Scientist: The target is a ferritin/DPS domain-containing protein: MKYGKTKEVLNQLVADLSQLAMVVHQTHWYMRGTNFLKLHPLMDEWMDDLNDQLDEISERLITLDGSPYSTLTEMAEQTGISDEKGSFAKTTPERLAILAKDYRYLAGVYQHGIEVSDVEKDFSTQDIFIGFKTATEKRLWMIQAELNSAPEID

The starting design is a 69-residue minibinder: MKEVAEELKEALSKIPDPGSLIAFHVRLAIQYAEAGTATKQLLRRAAVALKNQGFKKSDYSEVRAARAQ

Predicted structure:
């Protein structure tokens, strides 16, 4: 199958981006406390960015004659991101630590995509992965800075 | 989690294509298990990968036990 590994990563990202968007929604809804007035609206921006990535990733998969996951059951089955129930009890630093972990995982999936698309010579998809990995690492830097920590992207 | 990581390393040695998504998920689960940060979902995703590769349930019983919580 032409671009078989690249298409598998695209579909893995469909599940992971869907779940991470829900985690950001949950953060947006349940967050209370320090920096709420700044962080709450920032979650809207981050949700929009993840939805834009999902749109581009799923449509690229379709362009390559693939079939994106499209039900909640499929997303939950395939994602490596946890789907824990929301709680008002978590502190802002705890929520940010969860986001950092999930964005770091996402960066790892994009990195694997870069590697397999390089081998399969799907440079158009590779370009998408590179751009979104860069954006994901910038997001990690911002989250870690809010936690008074270095980005630790390596 | 040490037992989980060792089981996954044994399984990884039997996966013929290191560039496969299967190998990626197994490696990631090893990394997180050794760091003490593996979640149930990450272990579950690794178990799905091993099942898809054709491993028998007995080949990754520690992973299955850890994800069942």
């Amino acid at each position: 199958m032409k671009y078989g590994k690249t298409k598998e990563v695209l579909n893995q990202l469909v599940a992971d981006l869907s779940q991470l968007a829900m985690v950001v929604h949950q953060t947006h809804w349940y967050m209370r406390g320090t920096n709420f007035l700044k962080l709450h609206p920032l979650m809207d921006e981050w949700m929009d960015d993840l939805n834009d990535q999902l749109d581009e990733i799923s449509e690229r998969l379709i362009t390559l004659d693939g079939s994106p996951y499209s039900t909640l059951t499929e997303m939950a089955e395939q994602t490596g991101i946890s789907d824990e129930k929301g709680s008002f009890a978590k502190t802002t630093p705890e929520r940010l630590a969860i986001l950092a972990k999930d964005y770091r995982y996402l960066a790892g999936v994009y990195q694997h995509g870069i590697e397999v698309s390089d081998v399969e010579k799907d440079f158009s998809t590779q370009d998408i992965f590179i751009g979104f990995k860069t954006a994901t690492e910038k997001r990690l830097w911002m989250i870690q800075a809010e936690l008074n920590s270095a980005p630790e992207i390596d | 989690m040490k037992e989980v990581a060792e089981e996954l390393k044994e399984a990884l040695s039997k996966i013929p294509d290191p560039g496969s998504l299967i190998a990626f998920h197994v490696r990631l689960a090893i990394q997180y298990a050794e760091a003490g940060t593996a979640t149930k979902q990450l272990l579950r995703r690794a178990a799905v990968a091993l099942k898809n590769q054709g491993f028998k349930k007995s080949d990754y019983s520690e992973v299955r036990a850890a994800r069942a919580q």

How does it sit on the target?

Colleague: The structures and outcomes here are computed predictions, plausible but unverified by experiment. From the binder's second helix, Leu21 lies against target Glu8 and Gln12, Phe24 covers target Gly108, Val109 and His112, His25 hydrogen-bonds to target Gln12, and Leu28 meets target Tyr105. From the third helix, Leu42 also meets that tyrosine, while Gln41, Arg44 and Arg45 hydrogen-bond to the target's backbone from Ala76 to Thr79, where a helix runs into a loop. Asp17, in a binder loop, forms a salt bridge with target Lys5.

Scientist: Should I prioritize T39H when choosing which binders to make?

Colleague: There is no particular reason to, as predicted binding is about the same. In a binder loop, Thr39 only grazes target Ser82 and Lys101. Histidine rests against that lysine, and binder His25 gains a hydrogen bond to target Tyr105, without evident benefit. The starting design stays.

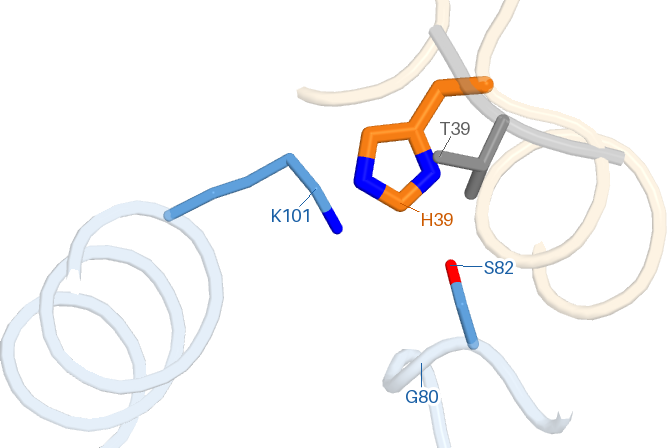
T39H beside target Gly80, Ser82 and Lys101, with the old side chain gray, the new one orange and target residues blue. Here and below, any dashes link polar atoms that lie close in one sampled model; the discussion ignores those that don't recur across predictions.

Scientist: Does Q41Y with R45H make the binder stick better?

Colleague: No, predicted binding is far worse. Binder Gln41 hydrogen-bonds to the backbone of target Ala76 and Thr79, and binder Arg45 to target Gln12 and Gln78. With rings replacing both flexible side chains, the mutant has no reliable placement. Losing those bonds may be why, though the two effects cannot be separated.

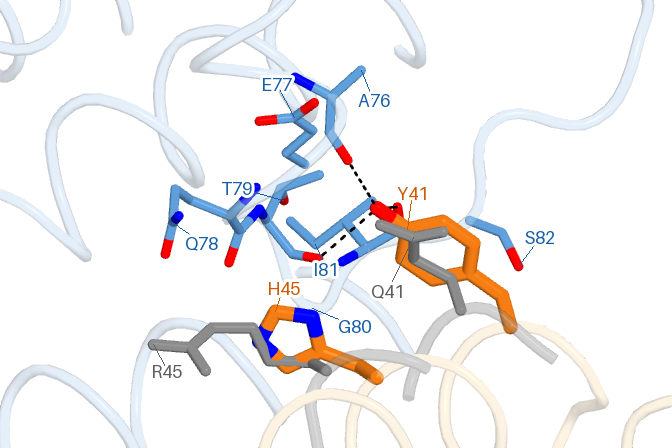
Q41Y and R45H beside the target stretch from Ala76 to Ser82.

Scientist: Does L28P make the association less stable?

Colleague: Yes, it is predicted to be far less stable. Binder Leu28 leans on target Tyr105 from within the second helix. Proline lacks the backbone hydrogen that a helix needs, so it probably distorts this segment, and no convincing bound arrangement emerges.

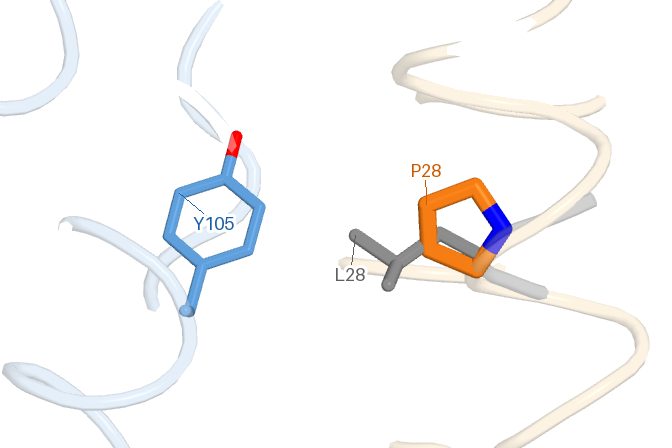
L28P laid onto the earlier design's pose, beside target Tyr105.

Scientist: Does Q41K weaken or strengthen the binder's grip?

Colleague: It weakens the predicted grip, and how the mutant docks is uncertain. Besides its backbone bonds, binder Gln41 fits against target Gly80, Ile81 and Ser82. Its amide can both donate and accept hydrogen bonds, which may suit this loop better than lysine's charged tip, a donor only.

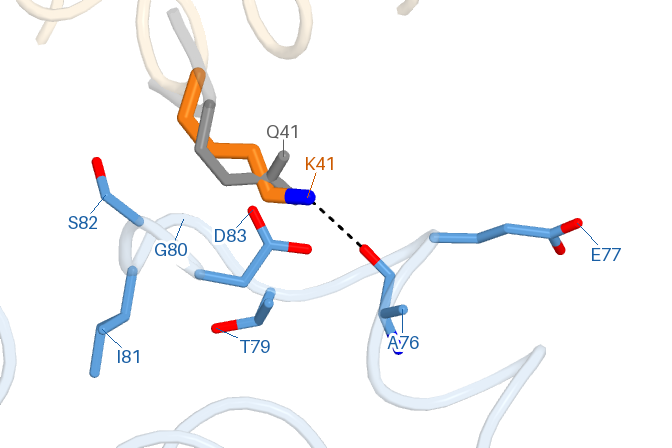
Q41K with target Ala76, Glu77 and the loop from Thr79 to Asp83.

Scientist: Is the Y32F mutant a stronger binder?

Colleague: Yes, it is predicted to be stronger, and becomes the best design so far. On the binder's second helix, Tyr32 hardly reaches target Lys101 and Tyr105, whereas phenylalanine settles against target Arg104 and Tyr105. Binder His25 and Thr37 also gain contact with target Tyr105 and Lys101, respectively. Dropping the hydroxyl plausibly lets the surfaces fit more closely.

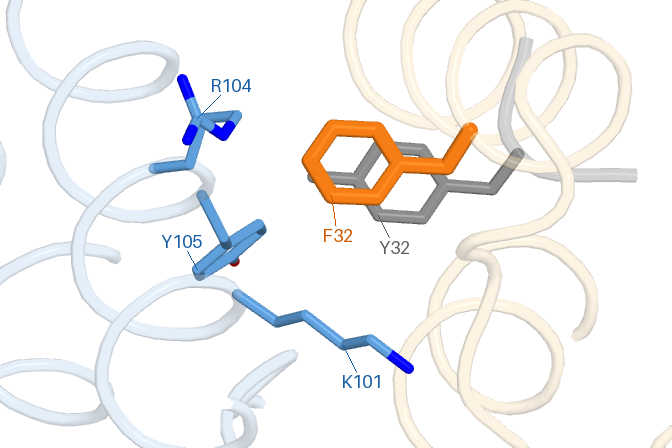
Y32F among target Lys101, Arg104 and Tyr105.

Scientist: With Phe32 carried forward, does G19L deserve priority?

Colleague: Not particularly, since computed binding hardly moves. In a binder loop, Gly19 skims target Lys5, His112 and Val116. Leucine reaches target Lys5 and Val119, and its backbone bonds to target His112. Binder His25 and Phe32 lose contact with target Tyr105 and Arg104, respectively, perhaps offsetting the gain. This mutant is not kept.

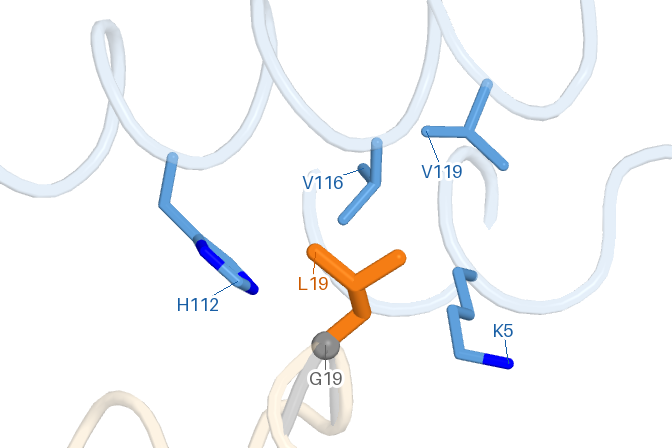
G19L near target Lys5, His112, Val116 and Val119.

Scientist: Would D17T help the binder stick?

Colleague: No, binding is expected to be much worse. Neutral threonine cannot replace the salt bridge between binder Asp17 and target Lys5, and the mutant finds no dependable position. That charge pair may help anchor the loop.

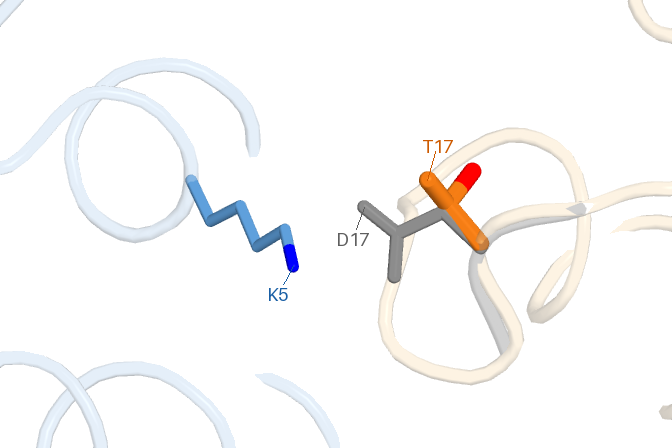
D17T laid onto the earlier design's pose, near target Lys5.

Scientist: Does L42G destabilize the complex?

Colleague: Yes, modelled stability falls sharply, leaving the binder's placement unclear. Glycine removes the side chain that binder Leu42 presses against target Tyr105, and it also tends to loosen helices. Either effect could explain the loss.

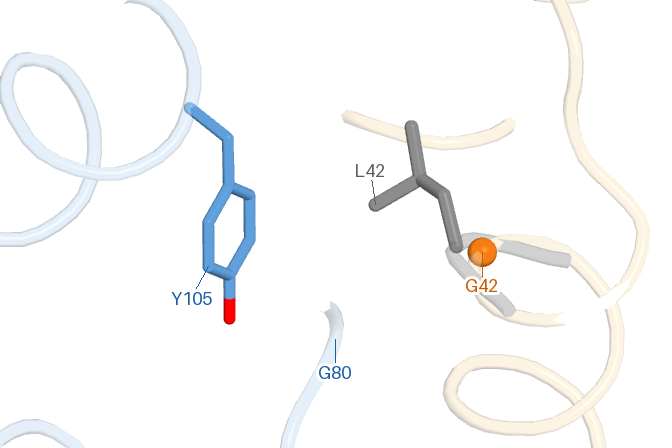
L42G beside target Gly80 and Tyr105.

Scientist: Does G19R loosen or tighten the grip?

Colleague: It greatly loosens the predicted grip. Arginine reaches target Lys5 and Val119, as leucine does, where binder Gly19 makes little contact. Packing therefore doesn't explain the drop; a positive charge near the target's lysine might.

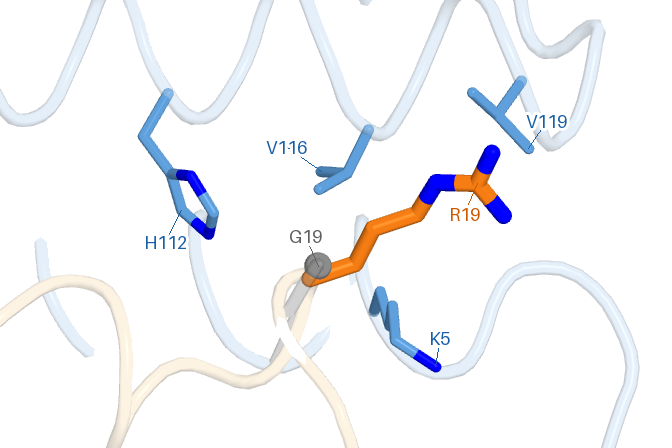
G19R near target Lys5, His112, Val116 and Val119.

Scientist: Does the L28I mutant bind more strongly?

Colleague: Yes, far more strongly in the prediction, making it the best design so far. Both leucine and isoleucine at binder position 28 rest on target Tyr105, so the contacts don't explain the gain. Isoleucine branches closer to the backbone and may simply fit the ring better.

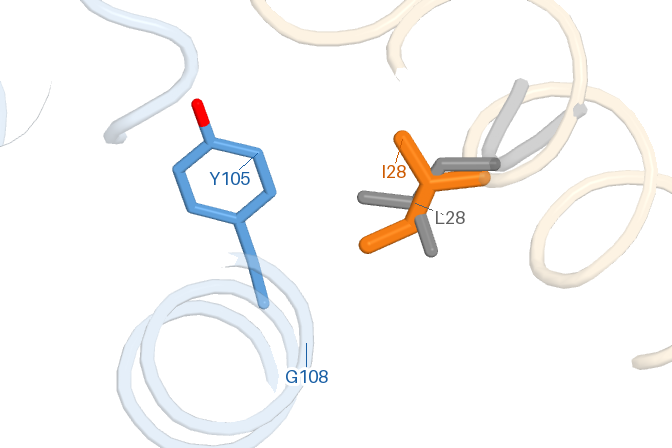
L28I beside target Tyr105 and Gly108.

Scientist: Building on Ile28 and Phe32, should I prioritize L21I with F24Y?

Colleague: No, predicted binding falls steeply. At binder position 21, isoleucine keeps target Glu8 but loses Gln12. At position 24, tyrosine keeps phenylalanine's partners and adds hydrogen bonds to the backbone of target Gly108 and Val109. Yet contacts with target Lys101, Arg104 and Tyr105 are lost elsewhere, suggesting a shifted fit. Neither substitution can be blamed alone.

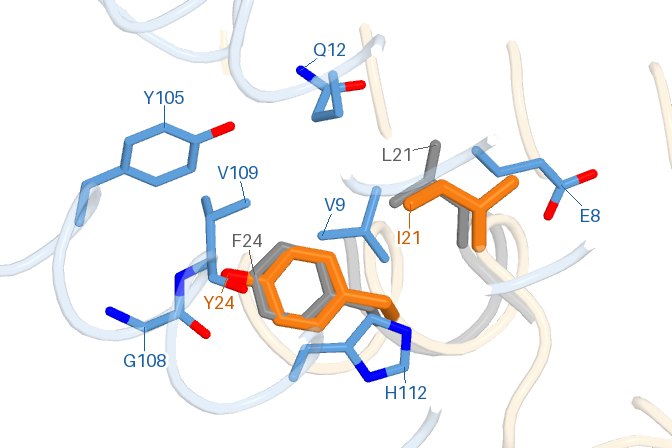
L21I and F24Y with target Glu8, Gln12, Gly108, Val109 and His112.

Scientist: Does L21Y with T39Q make it stick better?

Colleague: No, computed binding is far worse, with no trustworthy docking. Binder Leu21 fits against target Glu8 and Gln12, while binder Thr39 only brushes target Gly80, Ser82 and Lys101. Tyrosine may be too bulky for leucine's place, but the glutamine could also contribute.

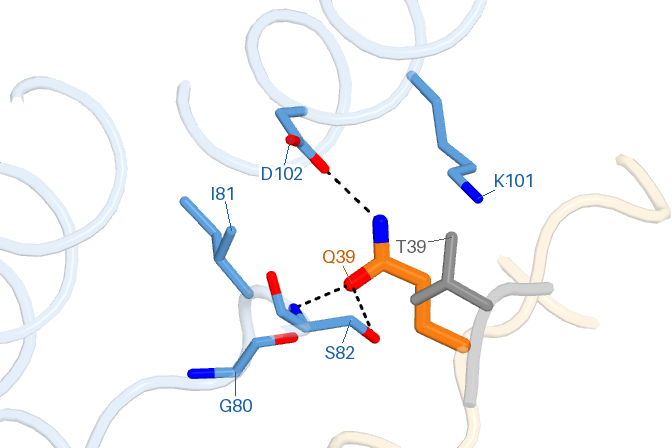
T39Q near target Gly80, Ser82 and Lys101.

Scientist: Is the association less stable with A5I?

Colleague: No, predicted stability is about the same. Position 5 is on the binder's first helix, where neither alanine nor isoleucine makes lasting contact with the target. Binder Gln41 loses touch with target Asp83 at no apparent cost. Alanine stays.

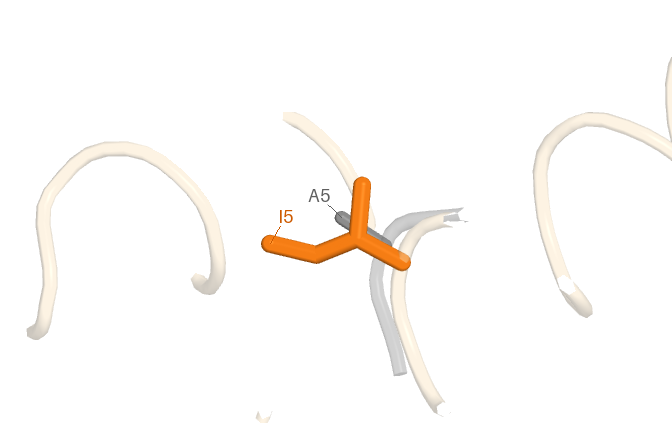
A5I, with no target residue close enough to be drawn.

Scientist: Do G19L and R44K together weaken or strengthen the grip?

Colleague: Neither, the modelled grip is essentially unchanged. Binder Leu19 keeps glycine's backbone bond to target His112 and adds packing against target Lys5, Val116 and Val119. Binder Lys44 loses arginine's bonds to the backbone of target Ala76 and Glu77. Gains and losses, here and elsewhere, may cancel, and the pair is not carried forward.

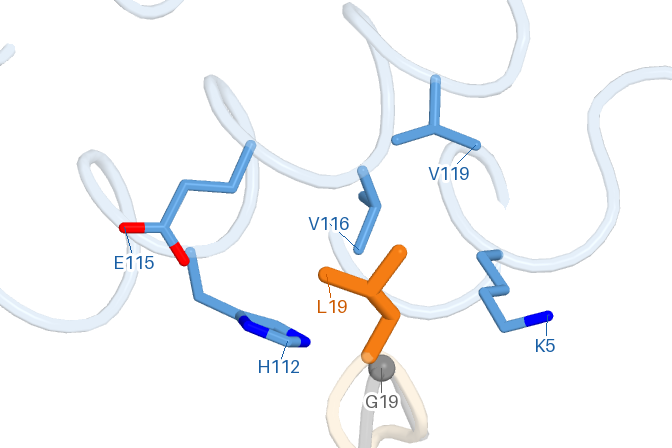
G19L with target Lys5, His112, Val116 and Val119.

Scientist: Is the mutant with G19L and I22D a stronger binder?

Colleague: Yes, it is predicted to be stronger, and is now the best design so far. Binder Leu19 again adds contact with target Lys5 and Val119. Position 22, on the binder's second helix, has no consistent target partner before or after. Aspartate might suit an exposed site near the helix's start, but it never appears alone, so the credit belongs to the pair.

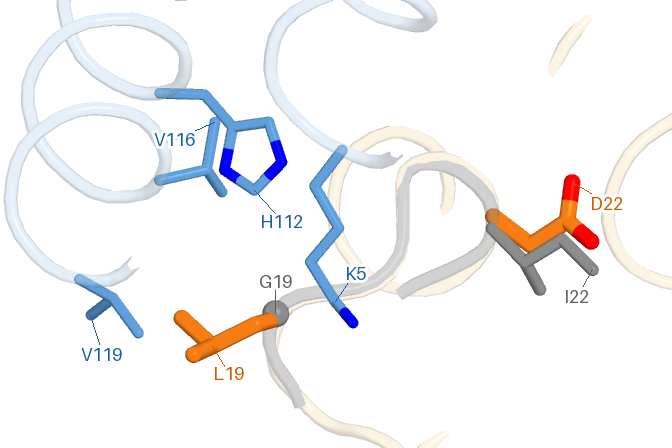
G19L and I22D with target Lys5, His112, Val116 and Val119.

Scientist: Keeping that pair, should I give H25L with R45D priority?

Colleague: No, expected binding falls. Binder His25 bonds to target Gln12 and touches Tyr105, and leucine does neither. Binder Asp45 trades arginine's bonds to target Gln12 and Gln78 for a backbone bond to target Gly80. Both substitutions thus withdraw from the target's Gln12, a plausible cause.

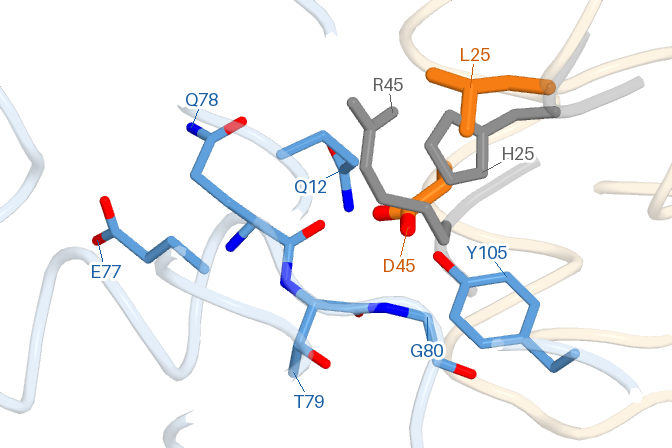
H25L and R45D with target Gln12, Gln78, Gly80 and Tyr105.

Scientist: Does the binder stick better with D17R?

Colleague: No, predicted binding is worse. The salt bridge from binder Asp17 to target Lys5 gives way to neighboring positive charges. Along with the threonine mutant, this suggests that the negative charge matters, although the contacts don't explain why threonine's drop is larger.

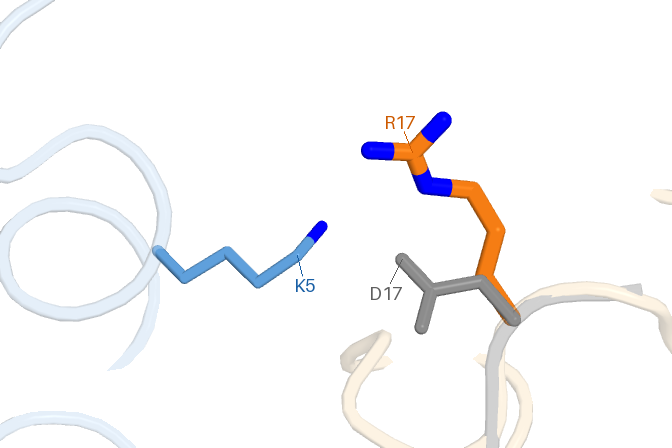
D17R beside target Lys5.

Scientist: Does F24P make the complex less stable?

Colleague: Yes, far less stable by prediction. Binder Phe24 spans target Gly108, Val109 and His112, but proline reaches only the histidine, and binder His25 loses its bond to target Gln12. Proline probably both uncovers a flat patch and strains the second helix.

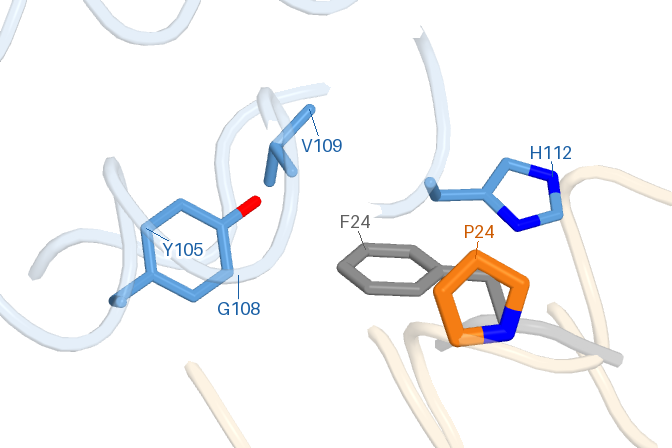
F24P facing target Tyr105, Gly108, Val109 and His112.

Scientist: Does R44L with R45H weaken or strengthen the hold?

Colleague: It weakens the predicted hold. Binder Leu44 cannot make arginine's bond to the backbone of target Ala76. Binder His45 bonds to the target backbone from Glu77 to Thr79, but misses the side-chain bonds arginine makes to target Gln12 and Gln78. Binder Leu21 and His25 also lose packing against target Gln12. Reach may matter, though neither substitution is isolated.

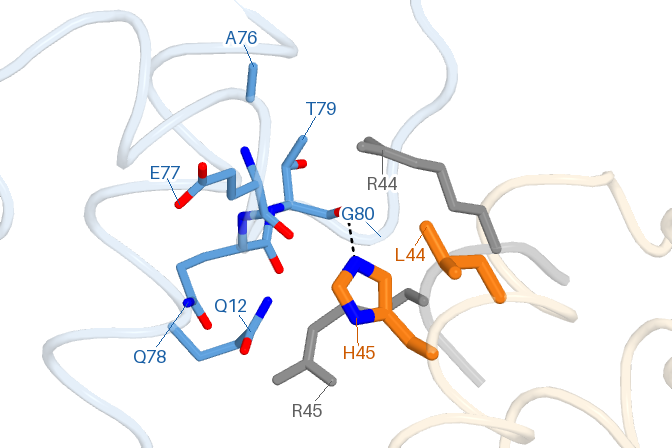
R44L and R45H with target Gln12 and the stretch from Ala76 to Gly80.

Scientist: Which design is best overall?

Colleague: The one carrying G19L, I22D, L28I and Y32F: MKEVAEELKEALSKIPDPLSLDAFHVRIAIQFAEAGTATKQLLRRAAVALKNQGFKKSDYSEVRAARAQ

It is predicted to bind far better than the starting design, with a confidently modelled interface.

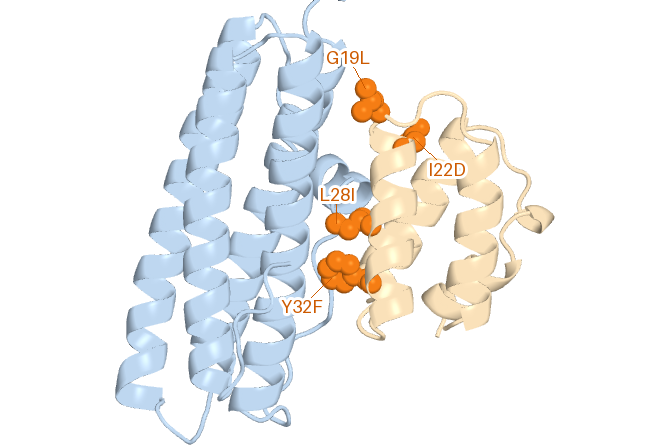
The whole final complex, with the target pale blue, the binder pale orange and the side chains that differ from the start as orange spheres.

Scientist: What does this target want from a binder?

Colleague: The predictions favor closely fitting nonpolar side chains around target Tyr105, supplied by binder Ile28, Phe32 and Leu42. They also favor binder Phe24 over target Gly108, Val109 and His112, and binder Leu21 against target Glu8 and Gln12. Shape seems important, since even exchanging leucine for isoleucine can have a large effect.

Around that core, they favor a negative charge at binder position 17 facing target Lys5, glutamine at 41 for the target's loop backbone, and histidine at 25 and arginine at 45 for target Gln12. Binder Arg44 adds backbone bonding, though its importance is less clear. Binder Leu19 and Asp22 are favored as a pair, while isoleucine at 5 or histidine at 39 changes little.

On the binder, the predictions argue against proline in the second helix, glycine at 42, lysine at 41, arginine at 19 and giving up Asp17. The evidence against changing positions 21, 25 and 45, or placing tyrosine at 24, comes only from paired substitutions. Added contacts alone do not ensure better predicted binding, so judge each alongside what the rest of the interface loses.